Researcher: Our site on an ASCH domain-containing protein from Glycomyces mixes greasy side chains with positive charges and polar backbone groups. A binder has to displace water there and make up for the hydrogen bonds that water supplied. We start from a 63-residue minibinder.

Target: MRAFTVRPPWPDLIARGGKTIENRVRRTNYTGPVAVHAGKTLAVAEWEWARKTFGPILIPRKDNLVLGAVVAVADLVDCHAAGWPSACNTAACKSWGEMGGDIWHWVLADVRPLAEPVPARGQLGLWTPDPDLTAAIEAALDCKE

Starting binder: RLHIEAYDEDGEKVTLDSVEERPAKDGAEYVVRLPKFTGTVWLLVFDANNLTQPKGVIRITRQ

The two are predicted to dock like this:
Amino acid sequence: MRAFTVRPPWPDLIARGGKTIENRVRRTNYTGPVAVHAGKTLAVAEWEWARKTFGPILIPRKDNLVLGAVVAVADLVDCHAAGWPSACNTAACKSWGEMGGDIWHWVLADVRPLAEPVPARGQLGLWTPDPDLTAAIEAALDCKE
Amino acid sequence: RLHIEAYDEDGEKVTLDSVEERPAKDGAEYVVRLPKFTGTVWLLVFDANNLTQPKGVIRITRQ
């Protein structure tokens, strides 16, 4: 299992909002299970924009945001350059994909929110949870909401 | 087939007056009728076979 850290409030859209494209400046060849980790830092302007855009059901109040924790598990199934023929011609990429010369789309499938967030420190890029964190994530998946 | 739910700024469900599926040249159109409101309403659009993850969100602001 690998993991990646996402800036709040975007993890809530991945976990419950149907956001299946992650925009990164680095490609990866990894396919398999990934944990979605919410970072500790909230940009208030981004939260305000997201709440106006997607509404209060999908974007919680600031005091209810999960920070510094794993919130979901998914499968990383593809990584392609933004705009790559056929791979990027999808509804998901059109809805969530950013365009740019150095933008890669990491494609997520089978997103499973955790019943309880698992506290963890974030790292850059695609990182590997230690065995204790991995076990805690797996236990939180078994505790269905 | 789509399932559509609406919510107001307080997160309260807004009952739609009607949801009508109509044929269109490239598939189907959905005509949604909202009750009278002021402010903002968000429509969460789902595949009827997957109500756990929305396909999209439409923001509607009135006045």

Modeller: All the structures and binding effects here are computed, not measured. Each step modifies the best design so far and is compared with it.

Researcher: What is the expected outcome of the binder substitutions Tyr7Gln, Glu9Lys and Gln53Tyr?

Modeller: Binding is likely much impaired, and no reliable complex emerges. The starting binder's strand residue Tyr7 rests on target Ile57, while its loop residue Gln53 hydrogen-bonds to the backbone of target Ala15 and Gly18. Both roles are disturbed, so the blame can't be assigned.

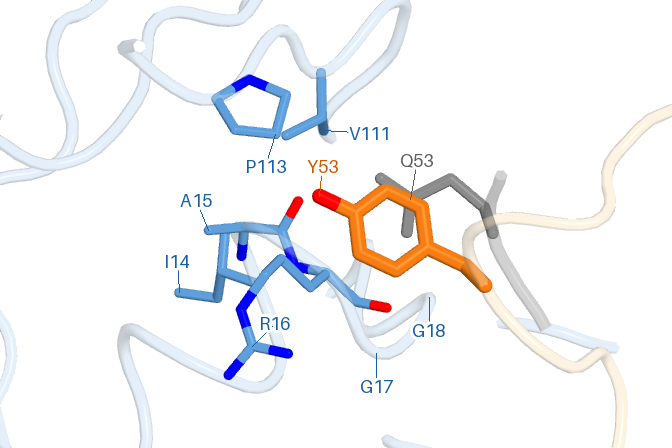
Gln53Tyr overlaid on the earlier pose near target Ala15, Arg16 and Gly18, with the old side chain gray, the new one orange and target residues blue. The close-ups each come from a single predicted structure, whose polar contacts are dashed; the text counts only contacts that most of the models share.

Researcher: How is binding affected by Glu9Gln, Gln53Arg and Arg59Val?

Modeller: Very negatively in the prediction, with no dependable pose. The binder's Arg59, on a strand, normally hydrogen-bonds to the backbone of target Lys52, which valine's side chain cannot do. An arginine at 53 might also be repelled by target Arg16.

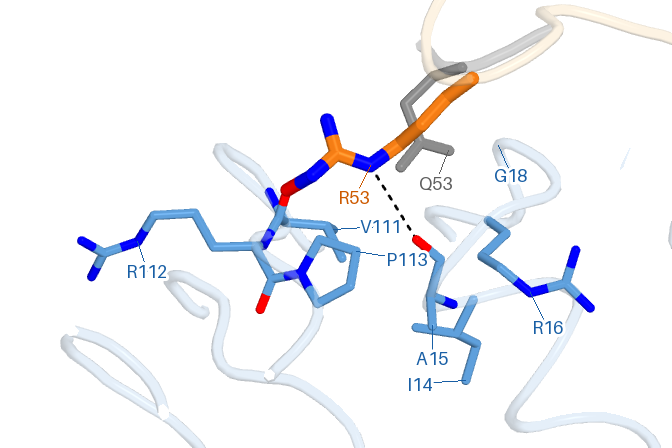
Gln53Arg beside target Ala15, Arg16 and Gly18.

Researcher: Do Trp42Tyr and Gln53Lys bring stronger binding?

Modeller: No, predicted binding weakens sharply and the placement is uncertain. The binder's strand residue Trp42 covers target Lys52, Phe54, Gly55 and Pro56, and hydrogen-bonds to the backbone of Lys52 and Thr53. Tyrosine probably can't reproduce that fit, though the lysine could also be responsible.

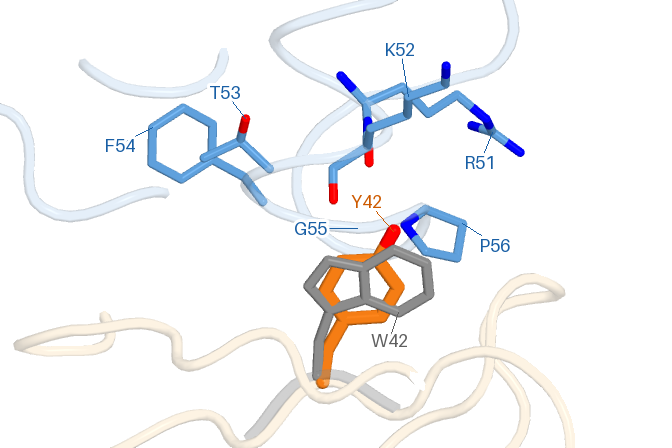
Trp42Tyr overlaid on the earlier pose by target Lys52, Phe54 and Pro56.

Researcher: If we make Tyr7Trp and Trp42Tyr, do we lose affinity?

Modeller: Yes, computed affinity falls, without a trustworthy pose. Both positions stay aromatic, which suggests that ring shape or hydrogen-bond geometry matters at one or both.

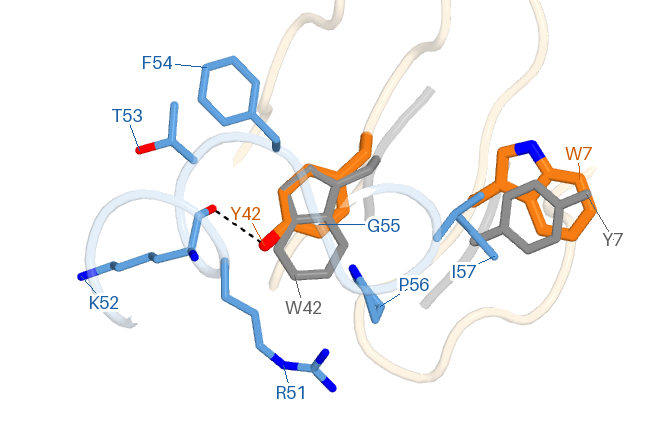
Trp42Tyr and Tyr7Trp near target Lys52, Pro56 and Ile57.

Researcher: Should Asp8Phe, Gly11Phe and Arg59Trp enhance or reduce affinity?

Modeller: They are expected to reduce it greatly, leaving no clear docking. The binder's Asp8 and Gly11 are loop residues that only graze target Pro56. Replacing glycine may strain that loop, and Arg59's bond to the target backbone is also at stake.

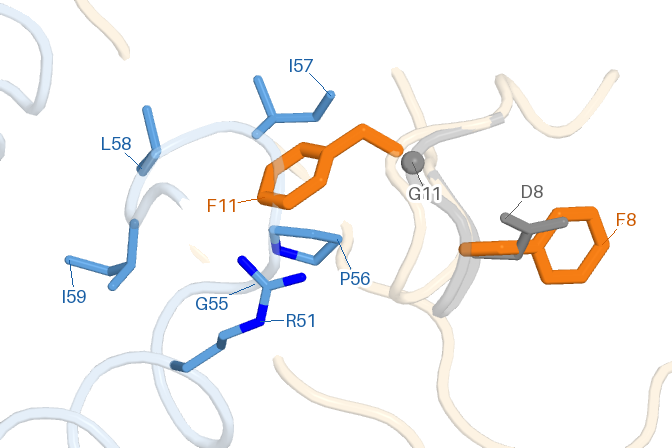
Gly11Phe and Asp8Phe overlaid on the earlier pose near target Pro56 and Ile57.

Researcher: Would swapping to Glu9Asp and Leu44Met improve our hit?

Modeller: No, it's a large predicted setback, with no settled pose. The binder's Glu9 hardly reaches target Pro56, and its strand residue Leu44 lies against target Leu58. Those contacts don't explain why such mild substitutions cost so much.

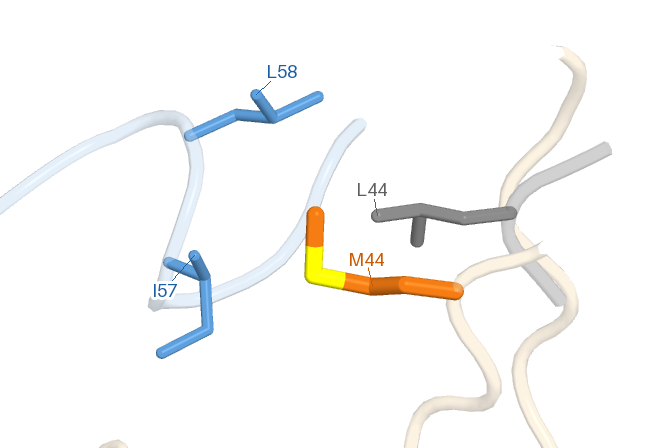
Leu44Met beside target Ile57 and Leu58.

Researcher: What outcome do you expect from Leu44Tyr and Thr52Gln?

Modeller: Binding is likely improved, and both are carried forward. Where leucine meets only target Leu58, the binder's Tyr44 lies against Gly55, Ile57 and Leu58 and hydrogen-bonds to the backbone of Phe54, Gly55 and Ile57. A ring tipped with a hydroxyl seems to suit this greasy loop with accessible backbone.

The binder's Gln52 stays peripheral, so tyrosine is the likelier contributor, though it isn't isolated. Meanwhile the binder's Gln53 shifts from target Arg16 and Gly18 toward Val111 and Pro113.

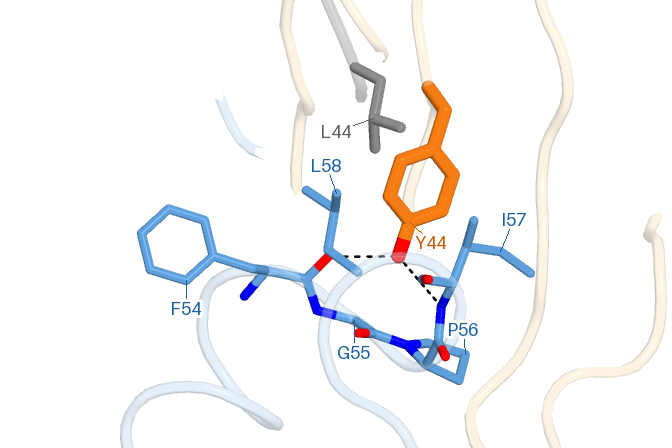
Leu44Tyr beside target Phe54, Gly55, Ile57 and Leu58.

Researcher: What do Tyr7Ser and Arg59Leu do to binding?

Modeller: They hurt predicted binding badly, and no convincing complex forms. Serine is probably too small to cover target Ile57, and leucine has no donor to replace arginine's bond to the target's Lys52 backbone.

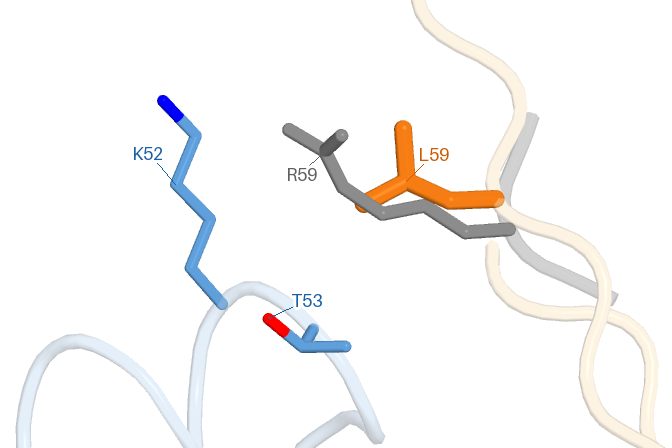
Arg59Leu near target Lys52 and Thr53.

Researcher: Is binding stronger with Tyr7Asp and Val57Tyr?

Modeller: No, it is modelled as far weaker, with the pose unresolved. Aspartate would put a charge beside greasy target Ile57. The binder's strand residue Val57 sits against target Phe54, where tyrosine may be too bulky.

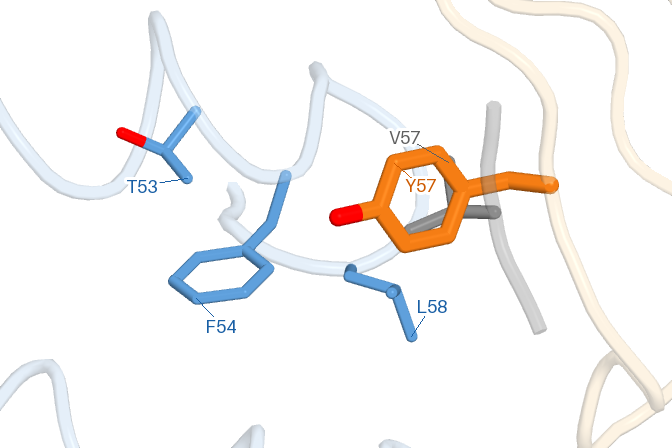
Val57Tyr near target Thr53, Phe54 and Leu58.

Researcher: Do Asp8Phe and Pro54Val cost us affinity?

Modeller: No, we gain predicted affinity, and both join the best design so far. The binder's loop residue Val54 keeps proline's contact with target Leu58 and adds a backbone-to-backbone hydrogen bond with target Arg16, plausibly because valine has the amide hydrogen that proline lacks.

The binder's Phe8 still just brushes target Pro56, but neighbouring Glu9 gains a backbone hydrogen bond to target Arg51, and binder Gln53 returns to target Arg16. Either substitution could contribute.

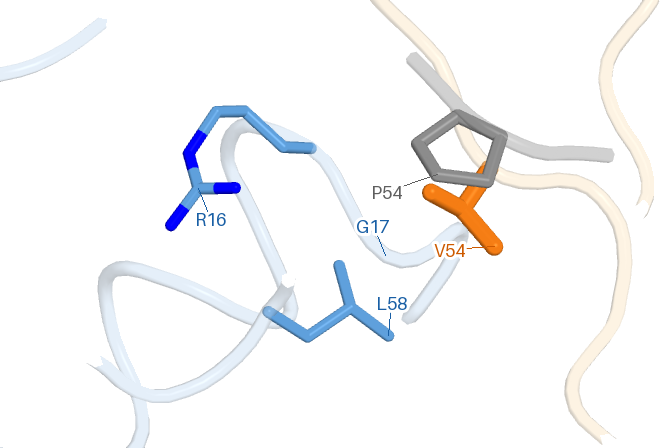
Pro54Val beside target Arg16, Gly17 and Leu58.

Researcher: Are Tyr7Pro and Val54Ile enhancing or reducing?

Modeller: Strongly reducing, by prediction, and the pose is unreliable. Proline removes the ring that covers target Ile57 and may distort the binder's strand. Isoleucine could in principle keep valine's backbone bond, so I suspect proline more.

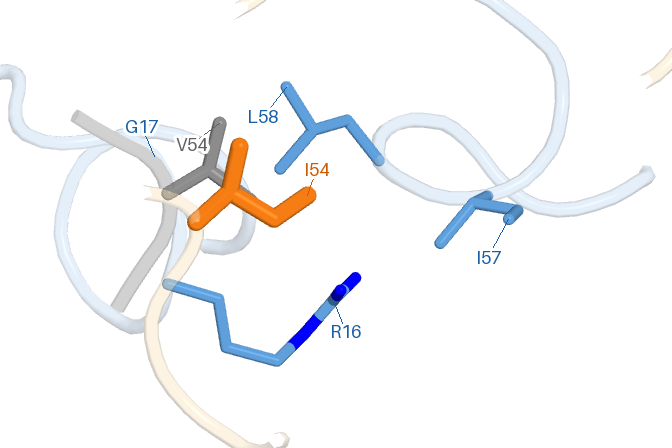
Val54Ile near target Arg16 and Leu58.

Researcher: Would the Trp42Asn and Val54Gln variant be an improvement?

Modeller: No, it's a major computed setback, with no credible placement. Asparagine gives up the broad ring spanning target Lys52 to Pro56, and glutamine offers a polar group to target Leu58. Both probably sacrifice hydrophobic contact.

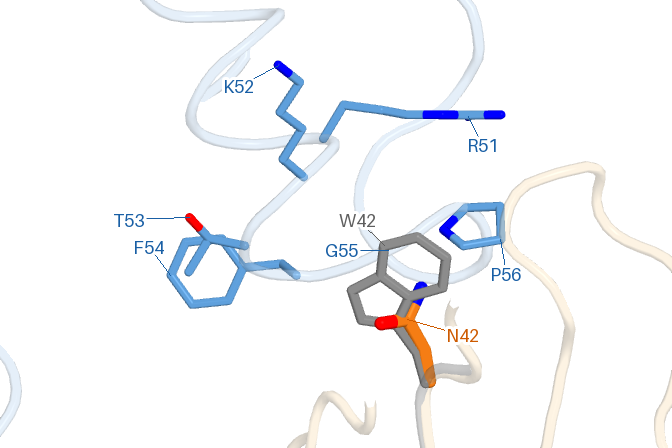
Trp42Asn overlaid on the earlier pose by target Lys52, Phe54 and Pro56.

Researcher: What is the forecast for Gln53Glu and Arg59Trp?

Modeller: Binding is likely much impaired. The binder's Glu53 loses the hydrogen bond to target Ala15 and scarcely meets Arg16, despite their opposite charges. Its Trp59 leans on target Thr53 but loses the bond to Lys52. I infer that these backbone groups need suitably placed donors, and charged glutamate has none on its side chain.

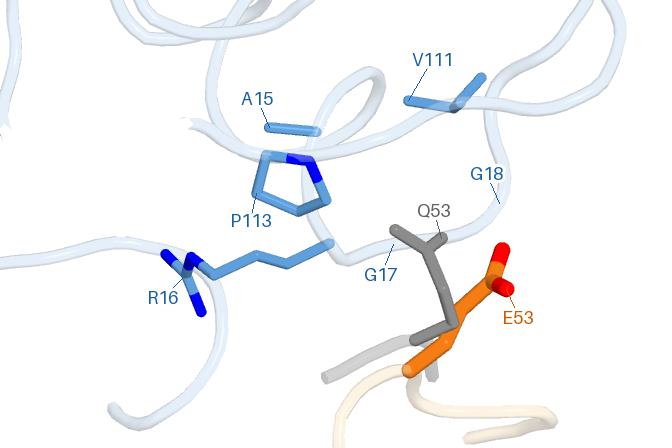
Gln53Glu near target Ala15 and Arg16.

Researcher: How does binding respond to Tyr7Gln, Asp10Tyr and Gln52Leu?

Modeller: Very negatively, in the model. The binder's Gln7 contacts target Pro56 instead of Ile57, which binder Lys13 now touches, and binder Glu9 loses its bond to target Arg51. The new Tyr10 finds no lasting partner and Leu52 stays marginal, so losing Tyr7 is a plausible cause.

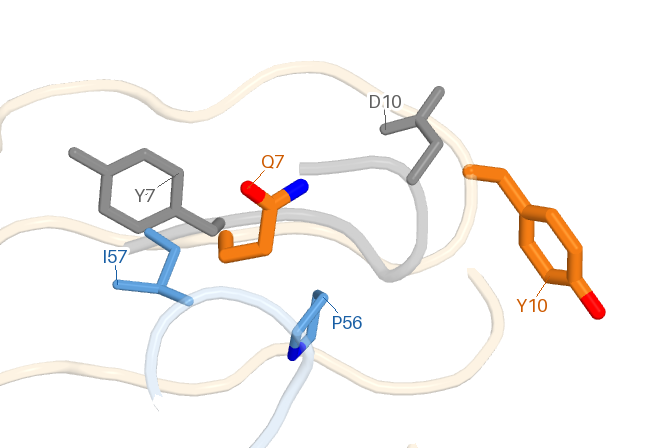
Tyr7Gln and Asp10Tyr with target Pro56 and Ile57.

Researcher: Do Tyr44Leu and Gln52Asn strengthen binding?

Modeller: No, predicted binding weakens. The binder's Leu44 touches only target Ile57, and tyrosine's hydrogen bonds to the target backbone disappear. Binder Asn52 settles against target Pro113, while binder Glu9 loses its bond to target Arg51. This supports tyrosine at 44, although position 52 again changes with it.

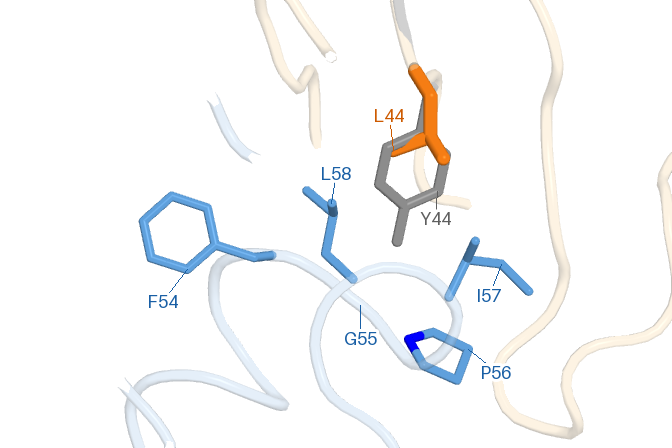
Tyr44Leu beside target Phe54, Ile57 and Leu58.

Researcher: If we make Glu9Trp, Phe46Tyr and Gly56Ala, does affinity fall?

Modeller: No, it is predicted to rise, and all three are kept. The binder's Trp9 retains the backbone hydrogen bond to target Arg51 and now lies against Arg51 and Lys52, whose long, positively charged side chains can suit an aromatic face. On the binder's strands, Tyr46 only skims target Ile57 and Ala56 makes no persistent contact. The contacts point to tryptophan, but effects on the binder's fold remain possible.

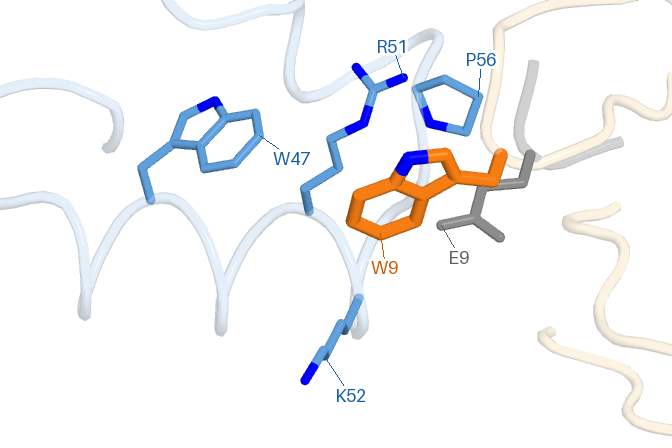
Glu9Trp near target Trp47, Arg51 and Lys52.

Researcher: Which design is best overall?

Modeller: The one carrying Asp8Phe, Glu9Trp, Leu44Tyr, Phe46Tyr, Thr52Gln, Pro54Val and Gly56Ala. It is predicted to bind far better than the start, with a confidently modelled interface.

Final binder: RLHIEAYFWDGEKVTLDSVEERPAKDGAEYVVRLPKFTGTVWLYVYDANNLQQVKAVIRITRQ

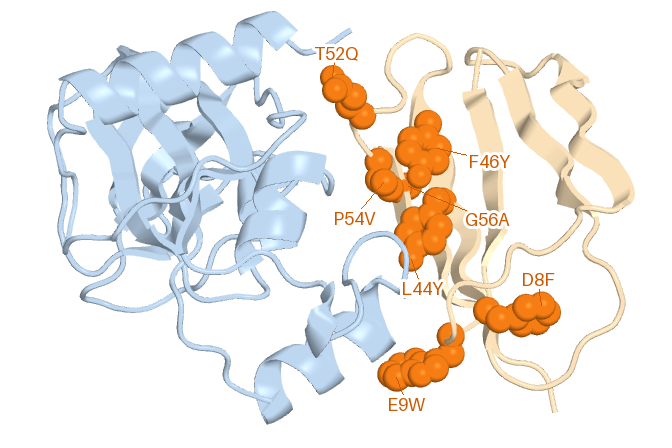
The final complex, with the target pale blue, the binder pale orange and side chains that differ from the start as orange spheres.

Researcher: So what does this target want from a binder?

Modeller: The predictions favor aromatic cover from target Arg51 to Leu58, combined with hydrogen bonds to the target's backbone. On the binder, Trp42 and Tyr44 supply both, Tyr7 covers target Ile57, and Trp9 lies along target Arg51 and Lys52. Compact, greasy valines at binder positions 54 and 57 meet target Leu58 and Phe54, with Val54 also bonding to the backbone of target Arg16. The binder's Gln53 and Arg59 provide polar anchors to the backbone of target Ala15 and Lys52.

The predictions argue against replacing binder Tyr7 or Trp42, even with another aromatic, giving up the hydroxyl-bearing ring at 44, putting a charge at 53, or trading Arg59 for a hydrophobic residue. Since substitutions always come in groups here, each preference for a single position remains an inference.